# Side-chain replacements at a nanobody–phosphatase interface

The target is a tyrosine specific protein phosphatases domain-containing protein from Acidobacteriota.

Target sequence: MDMTWITSRIAVGGGIWNEENMQELVRKGVTHIIDMQIEFDDRPLAEPHGVYVLYNPTDDDFQIKPPELFQRGVDFALEALSDDESKVYIHCAAGVHRAPMMTLAIMRVLGWSLEKAKDLIQTRRYVVDFADCYVESVERFMEIYERAQPETTR

Starting nanobody, numbered sequentially rather than by an antibody scheme: QVQLVESGGGLVQAGGSLRLSCAASGFTSIVWRMEWYRQAPGKEREGVALIRTNGHGTRYADSVKGRFTISRDNAKNTVYLQMNSLKPEDTAVYYCNVKAIDREGNPYNYWGQGTQVTVSA

This is the structural model for those sequences.
């Protein structure tokens, strides 16, 4: 499995293509998956293992992504993380563009500055390539997200 | 540090209404969900209603659907529970709960001291 832990509870990586991949994720303690692939749906592989999947597909087309893409992923991740035994795996096919973009949004919501979140992800997973339009997409989402927050979260 | 202060409880006749408030302050973690719970004498604490801080979704216990409404005011950092058509079985101590997550992804739960609601026949 091409998987990298960014924190003790959040991992980023490549596709889940077969039963052996899914079994390895389960052995590593993954309980929740955010599937960013338009090209493959993890849910049939995950169901027998009791692993929760958010199917959150997007193209790797280097276009601005709608805020709703990030809102779905963030909502799912926060729900998962509220259980202290849960671990979240965010992935696309190669784990280079789409999955790091989604992970960036999650870390931003958790209170990381943009530059520190990018630095941590890229230091841990050196193949990550933060396309400017994807970073901009995350920051547009964050503007919306921050307006909805209680004042004490800043 | 973190403070949750409930208010608005009291004695009311069946069919009446009450509005509970919970003022929240002192958080350094990301608050993402606010909830109301209740505990009647001799019973286990049960969830009543929840609201996510991102404006997405409320949920209610079946026993209160259509009668209770949870809402929030981000400017005042306050969550409310509007309780209409109250019944004697709604008598309980009502607790505010706030769920937060830190930068590492660790969850925290904060509880208020509770406010008594008594519904007379």
């Amino acid at each position: 499995m091409d998987m990298t832990w960014i924190t003790s509870r959040i991992a980023v990586g490549g596709g889940i293509w077969n039963e052996e991949n899914m079994q390895e994720l389960v052995r590593k303690g993954v309980t929740h998956i955010i599937d960013m692939q338009i090209e493959f749906d993890d849910r049939p592989l995950a169901e027998p293992h009791g692993v929760y999947v958010l199917y959150n597909p997007t193209d790797d087309d280097f276009q601005i992504k709608p805020p709703e893409l990030f809102q779905r992923g963030v909502d799912f991740a926060l729900e998962a993380l509220s259980d202290d035994e849960s671990k979240v795996y965010i992935h696309c096919a190669a784990g280079v563009h789409r999955a790091p973009m989604m992970t960036l949004a999650i870390m931003r919501v958790l209170g990381w500055s943009l530059e520190k979140a990018k630095d941590l992800i890229q230091t841990r997973r050196y193949v990550v390539d933060f396309a400017d339009c994807y970073v901009e997409s995350v920051e547009r989402f964050m503007e919306i997200y921050e307006r909805a927050q209680p004042e004490t979260t800043r | 540090q973190v403070q949750l202060v409930e208010s608005g409880g009291g004695l009311v006749q069946a069919g009446g209404s009450l509005r509970l408030s919970c003022a929240a302050s002192g958080f350094t973690s990301i608050v993402w969900r606010m909830e109301w719970y209740r505990q009647a004498p001799g019973k286990e604490r049960e969830g009543v209603a929840l609201i996510r801080t991102n404006g997405h979704g409320t949920r209610y216990a079946d026993s209160v659907k259509g009668r209770f409404t949870i809402s929030r005011d981000n400017a005042k950092n306050t969550v409310y529970l509007q309780m209409n058509s109250l019944k004697p079985e709604d008598t309980a101590v009502y607790y505010c709960n706030v769920k937060a997550i830190d930068r590492e992804g660790n969850p925290y739960n904060y509880w208020g001291q509770g406010t008594q609601v008594t519904v007379s026949a």

Every structure and binding outcome described here comes from computation, not experimental measurement.

## The CDR3 and CDR2 loops

The first step makes two replacements in the binder's CDR3, G to E at position 105 and P to A at position 107, and is predicted to be neutral. E105 keeps the glycine's backbone hydrogen bond to target R9, adds one to target T7, and lies against T7, R9 and I10. The smaller A107 still meets target S82 but loses D84. In CDR2, binder N54 switches its hydrogen bond from target D75 to Q71. Gains and losses may cancel, and the starting design remains the incumbent.

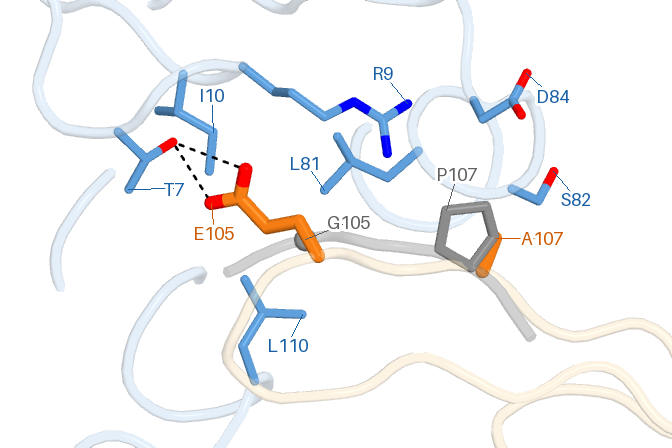
G to E at position 105 and P to A at position 107 near target T7, R9, S82 and D84, with old side chains gray, new ones orange and target residues blue. Here and below, any dashes link polar atoms that lie close in one sampled model; only those that persist from model to model count as bonds in the text.

With N to D at position 54 in CDR2 and I to L at position 101 in CDR3, predicted affinity falls sharply. In the incumbent, N54 hydrogen bonds to target D75 and touches Y145, while I101 rests on the target's hydrophobic L78, L81 and L110. The variant cannot be placed reliably. An aspartate might repel D75, and leucine branches differently from isoleucine, but these effects cannot be separated. Neither replacement is kept.

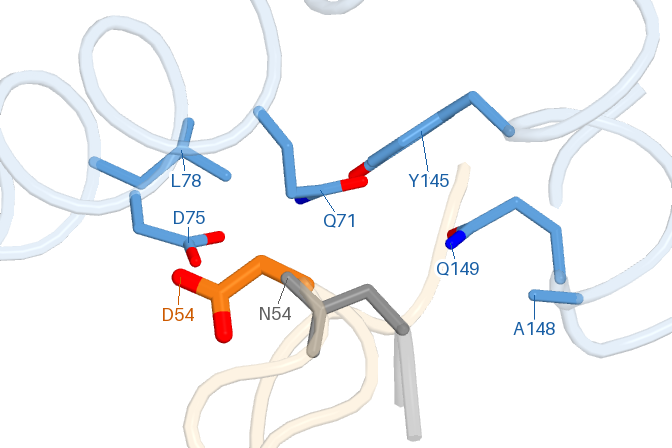
N to D at position 54 near target Q71, D75 and Y145, with the variant laid onto the earlier design's pose.

The third step, I to T at position 101 with N to Y at position 106, is predicted to be deleterious. Threonine would bring a hydroxyl to the target's leucine patch, and tyrosine adds a bulky ring where N106 only grazes target R9. Either could be unfavorable, although the model yields no dependable arrangement to inspect. The incumbent stands.

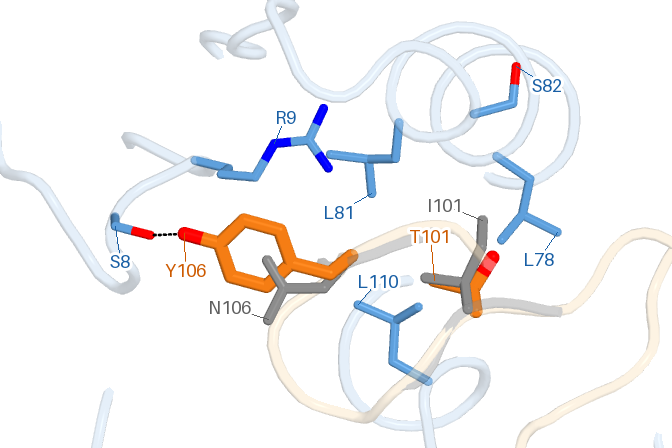
I to T at position 101 and N to Y at position 106, beside target R9, L78, L81 and L110.

Combining D to R at position 102 with R to Q at position 103 brings a large predicted loss. Binder D102 scarcely reaches target L110, whereas R103 lies against target G111 and W112 and makes a backbone hydrogen bond to W112. Reversing one charge and removing the next may disturb CDR3, but the variant's placement is too uncertain to tell. The pair is discarded.

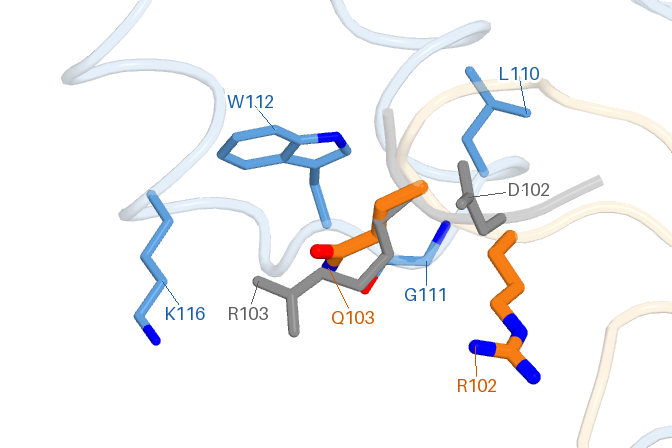
D to R at position 102 and R to Q at position 103, with target L110, G111, W112 and K116.

## CDR1 and the surface around target S82

After F to I at position 27 in CDR1, the nanobody is predicted to bind better. The phenylalanine only brushes target T152, and the isoleucine has no persistent target contact, so the contacts do not explain the gain. An effect on the shape of CDR1 is possible. This variant becomes the incumbent.

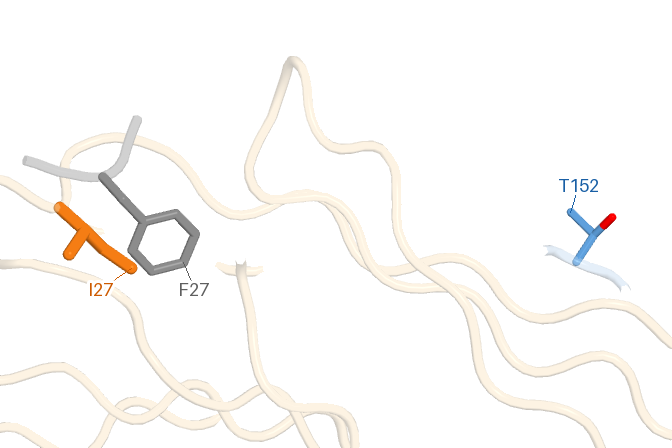
F to I at position 27, shown with target T152.

The sixth step pairs T to S at position 53 with P to R at position 107, and predicted affinity decreases greatly. In the current incumbent, T53 of CDR2 makes no lasting contact, while P107 sits against target S82 and D84. No trustworthy complex emerges for the variant, which is dropped. Arginine may be too long for this site despite the nearby acidic D84, though the serine could also contribute.

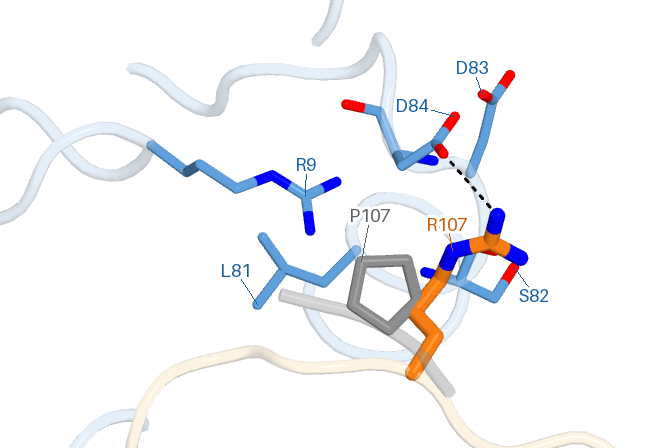
P to R at position 107 beside target L81, S82, D83 and D84.

On its own, P to E at position 107 is predicted to be strongly deleterious. The variant has no well-defined binding position, and here a single replacement is responsible. Glutamate would bring negative charge toward target D84 and remove proline's backbone constraint. Since alanine is tolerated in the first step, size or charge seems a likelier cause than loss of the ring alone. Proline stays.

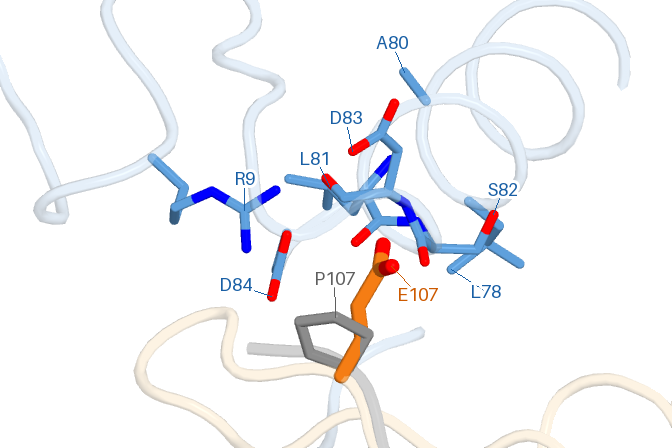
P to E at position 107 near target S82, D83 and D84, with the variant overlaid on the earlier design's pose.

Next, I to A at position 101 and E to D at position 104 leave predicted affinity essentially unchanged. Alanine gives up the packing on target L78 and L81 and only skims L110. Binder D104 retains the backbone hydrogen bond to target T7 and now also packs against it. Either that contact compensates, or I101 matters less than its contacts suggest. The incumbent is retained.

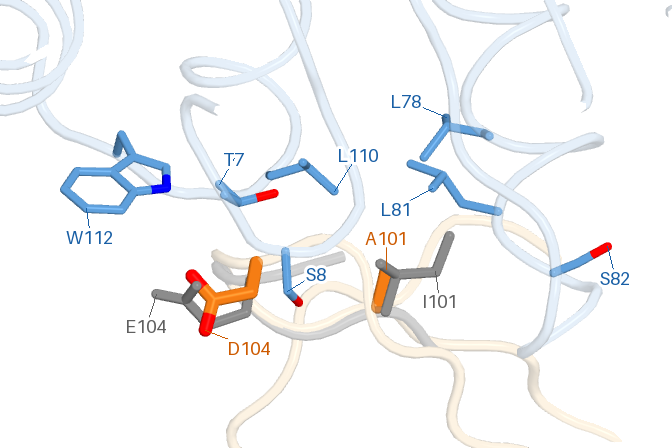
I to A at position 101 and E to D at position 104, with target T7, L78, L81 and L110.

A variant carrying I to L at position 101 and P to F at position 107 is predicted to bind much worse. Its contacts cannot be assigned with confidence. Phenylalanine may crowd target S82 and D84, consistent with the other large residues tried there. However, leucine at position 101 also appears in an earlier large loss, so the cause remains ambiguous. Both replacements are set aside.

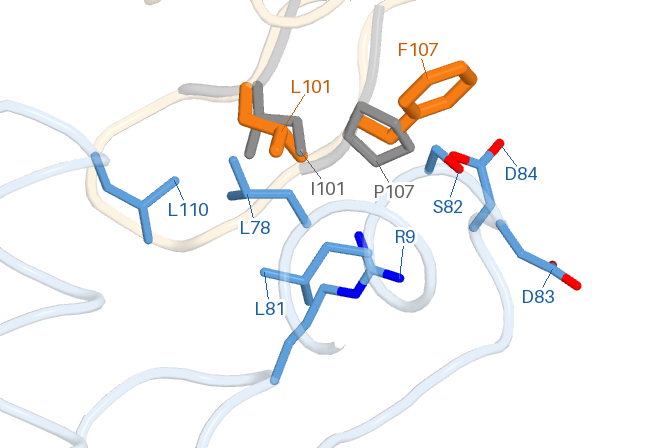
I to L at position 101 and P to F at position 107, near target L78, L81, S82 and D84.

## Charged positions in CDR3 and CDR2

The tenth step, D to S at position 102, produces a large predicted loss. Both residues have only marginal contact with target L110, but other contacts shift. Binder E104 loses its backbone hydrogen bond to target T7, and binder T53 and N77 take over from R72 against target P150. The aspartate may therefore help organize CDR3, and it is kept.

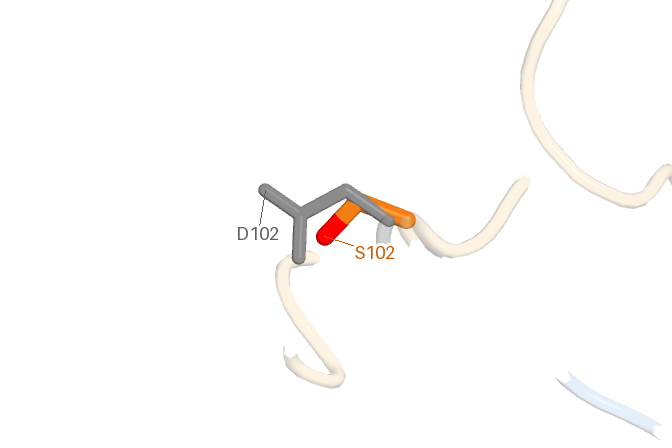
D to S at position 102, with no target residue near enough to be drawn.

When L to W at position 50 accompanies R to L at position 103, predicted affinity rises. Position 50, in CDR2, has no sustained target contact before or after. L103 preserves the packing and backbone hydrogen bond with target W112 and adds packing on G111, while binder R52 gains contact with target D75. Leucine plausibly suits the aromatic surface, but W50 could act indirectly by supporting the loops. Both enter the incumbent.

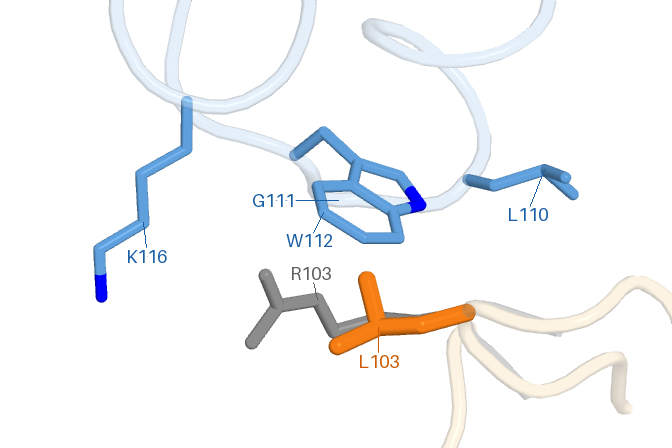
R to L at position 103 beside target L110, G111, W112 and K116.

The single replacement R to S at position 52 in CDR2 is predicted to be highly deleterious. The arginine forms salt bridges with D75 and E79, about a turn apart on a target helix, and the short, uncharged serine reaches neither. Lost charge pairing is the likely cause, and R52 remains.

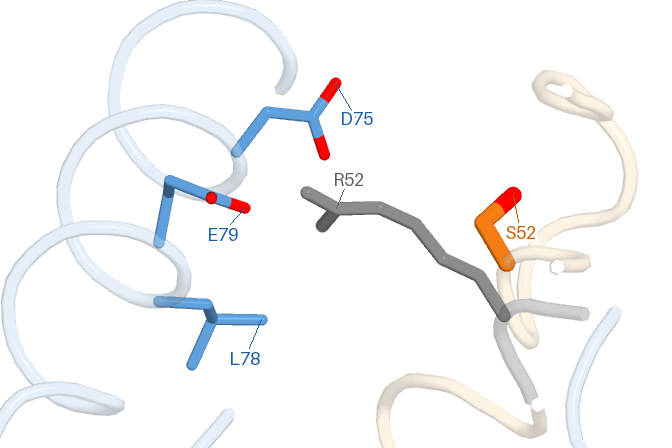
R to S at position 52, with target D75, L78 and E79.

## Contacts across the binding loops

With G to S at position 55 in CDR2 and G to L at position 105 in CDR3, predicted affinity falls steeply. G55 hardly meets target A148, whereas S55 lies against Q71. L105 keeps the backbone bond to target R9 and adds packing on R9, I10, L81 and L110. Yet binder L103 and E104 lose their backbone hydrogen bonds to target W112 and T7, and binder I101 leaves target L78. The new packing seems to come at the cost of CDR3's fit, though either replacement could be responsible. Both glycines stay.

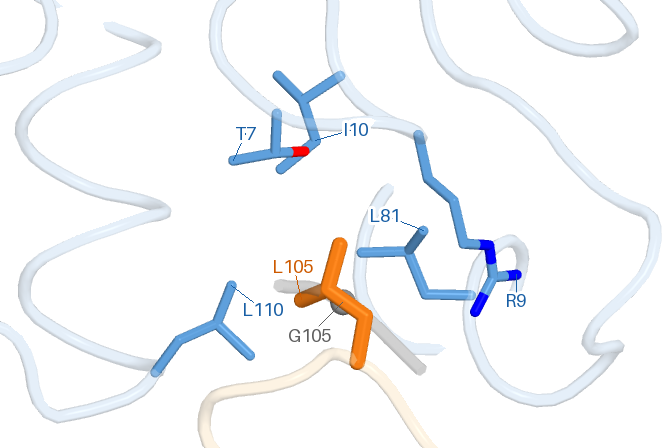
G to L at position 105 among target T7, R9, I10, L81 and L110.

The fourteenth step joins N to K at position 106 with P to Q at position 107 and gives a large predicted loss. N106 lightly touches target R9, and P107 now rests on target L81, S82 and D84. The variant's binding geometry is unresolved. Lysine might repel R9, and glutamine may be too large for the proline's site. The incumbent is unchanged.

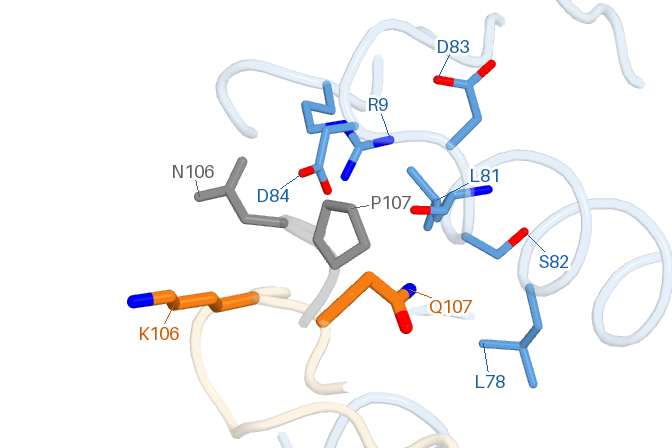
N to K at position 106 and P to Q at position 107, near target R9, L81, S82 and D84.

Following I to R at position 30 in CDR1 and N to M at position 54 in CDR2, predicted affinity increases. R30 exchanges the isoleucine's packing on target L110 and G111 for a hydrogen bond to the backbone of V109. The longer, nonpolar M54 extends the contact with target Y145 to E146. Binder G55 also gains a backbone-to-backbone hydrogen bond with Y145, and binder E104 bonds to the backbone of target S8. The two contributions cannot be separated, and both replacements are carried forward.

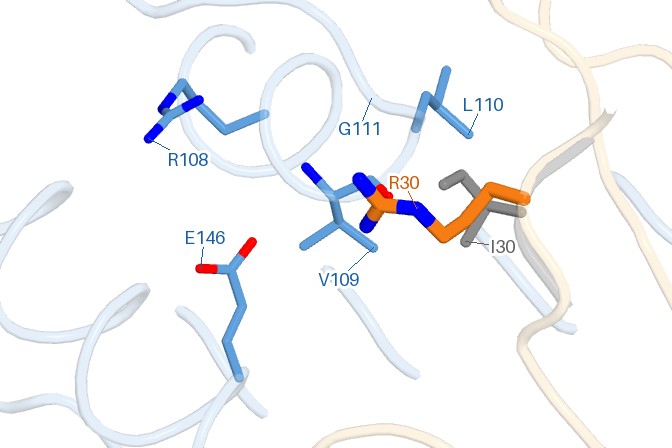
I to R at position 30 beside target R108, V109, L110 and G111.

## The interface as a whole

The best design carries I27, R30, W50, M54 and L103. It is predicted to bind much better than the starting nanobody, and its interface is modelled with confidence.

Final sequence: QVQLVESGGGLVQAGGSLRLSCAASGITSRVWRMEWYRQAPGKEREGVAWIRTMGHGTRYADSVKGRFTISRDNAKNTVYLQMNSLKPEDTAVYYCNVKAIDLEGNPYNYWGQGTQVTVSA

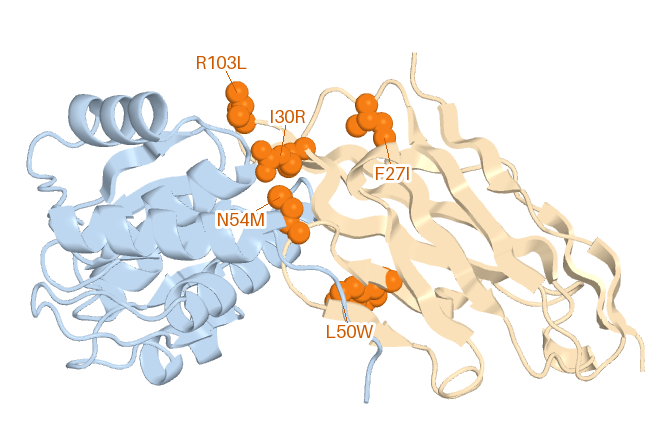
The whole final complex, with the target pale blue, the binder pale orange and side chains that differ from the start as orange spheres.

The predictions favor positive charge opposite the target's acidic helix, where binder R52 pairs with D75 and the untested R33 with E79. They also favor a CDR3 whose backbone hydrogen bonds reach target T7, R9 and W112, with aspartate at position 102 and a compact residue, proline or possibly alanine, at position 107. Binder W32 and I101 cover the surface around target L78, although alanine at 101 is tolerated alongside D104. Nonpolar L103 and M54, facing target W112 and Y145, and the hydrogen-bonding R30 are each supported only as part of a pair. Isoleucine at position 27 is favored without steady target contact.

The predictions disfavor serine at positions 52 or 102, large or charged side chains at position 107, and extra packing that comes with the loss of CDR3's backbone hydrogen bonds.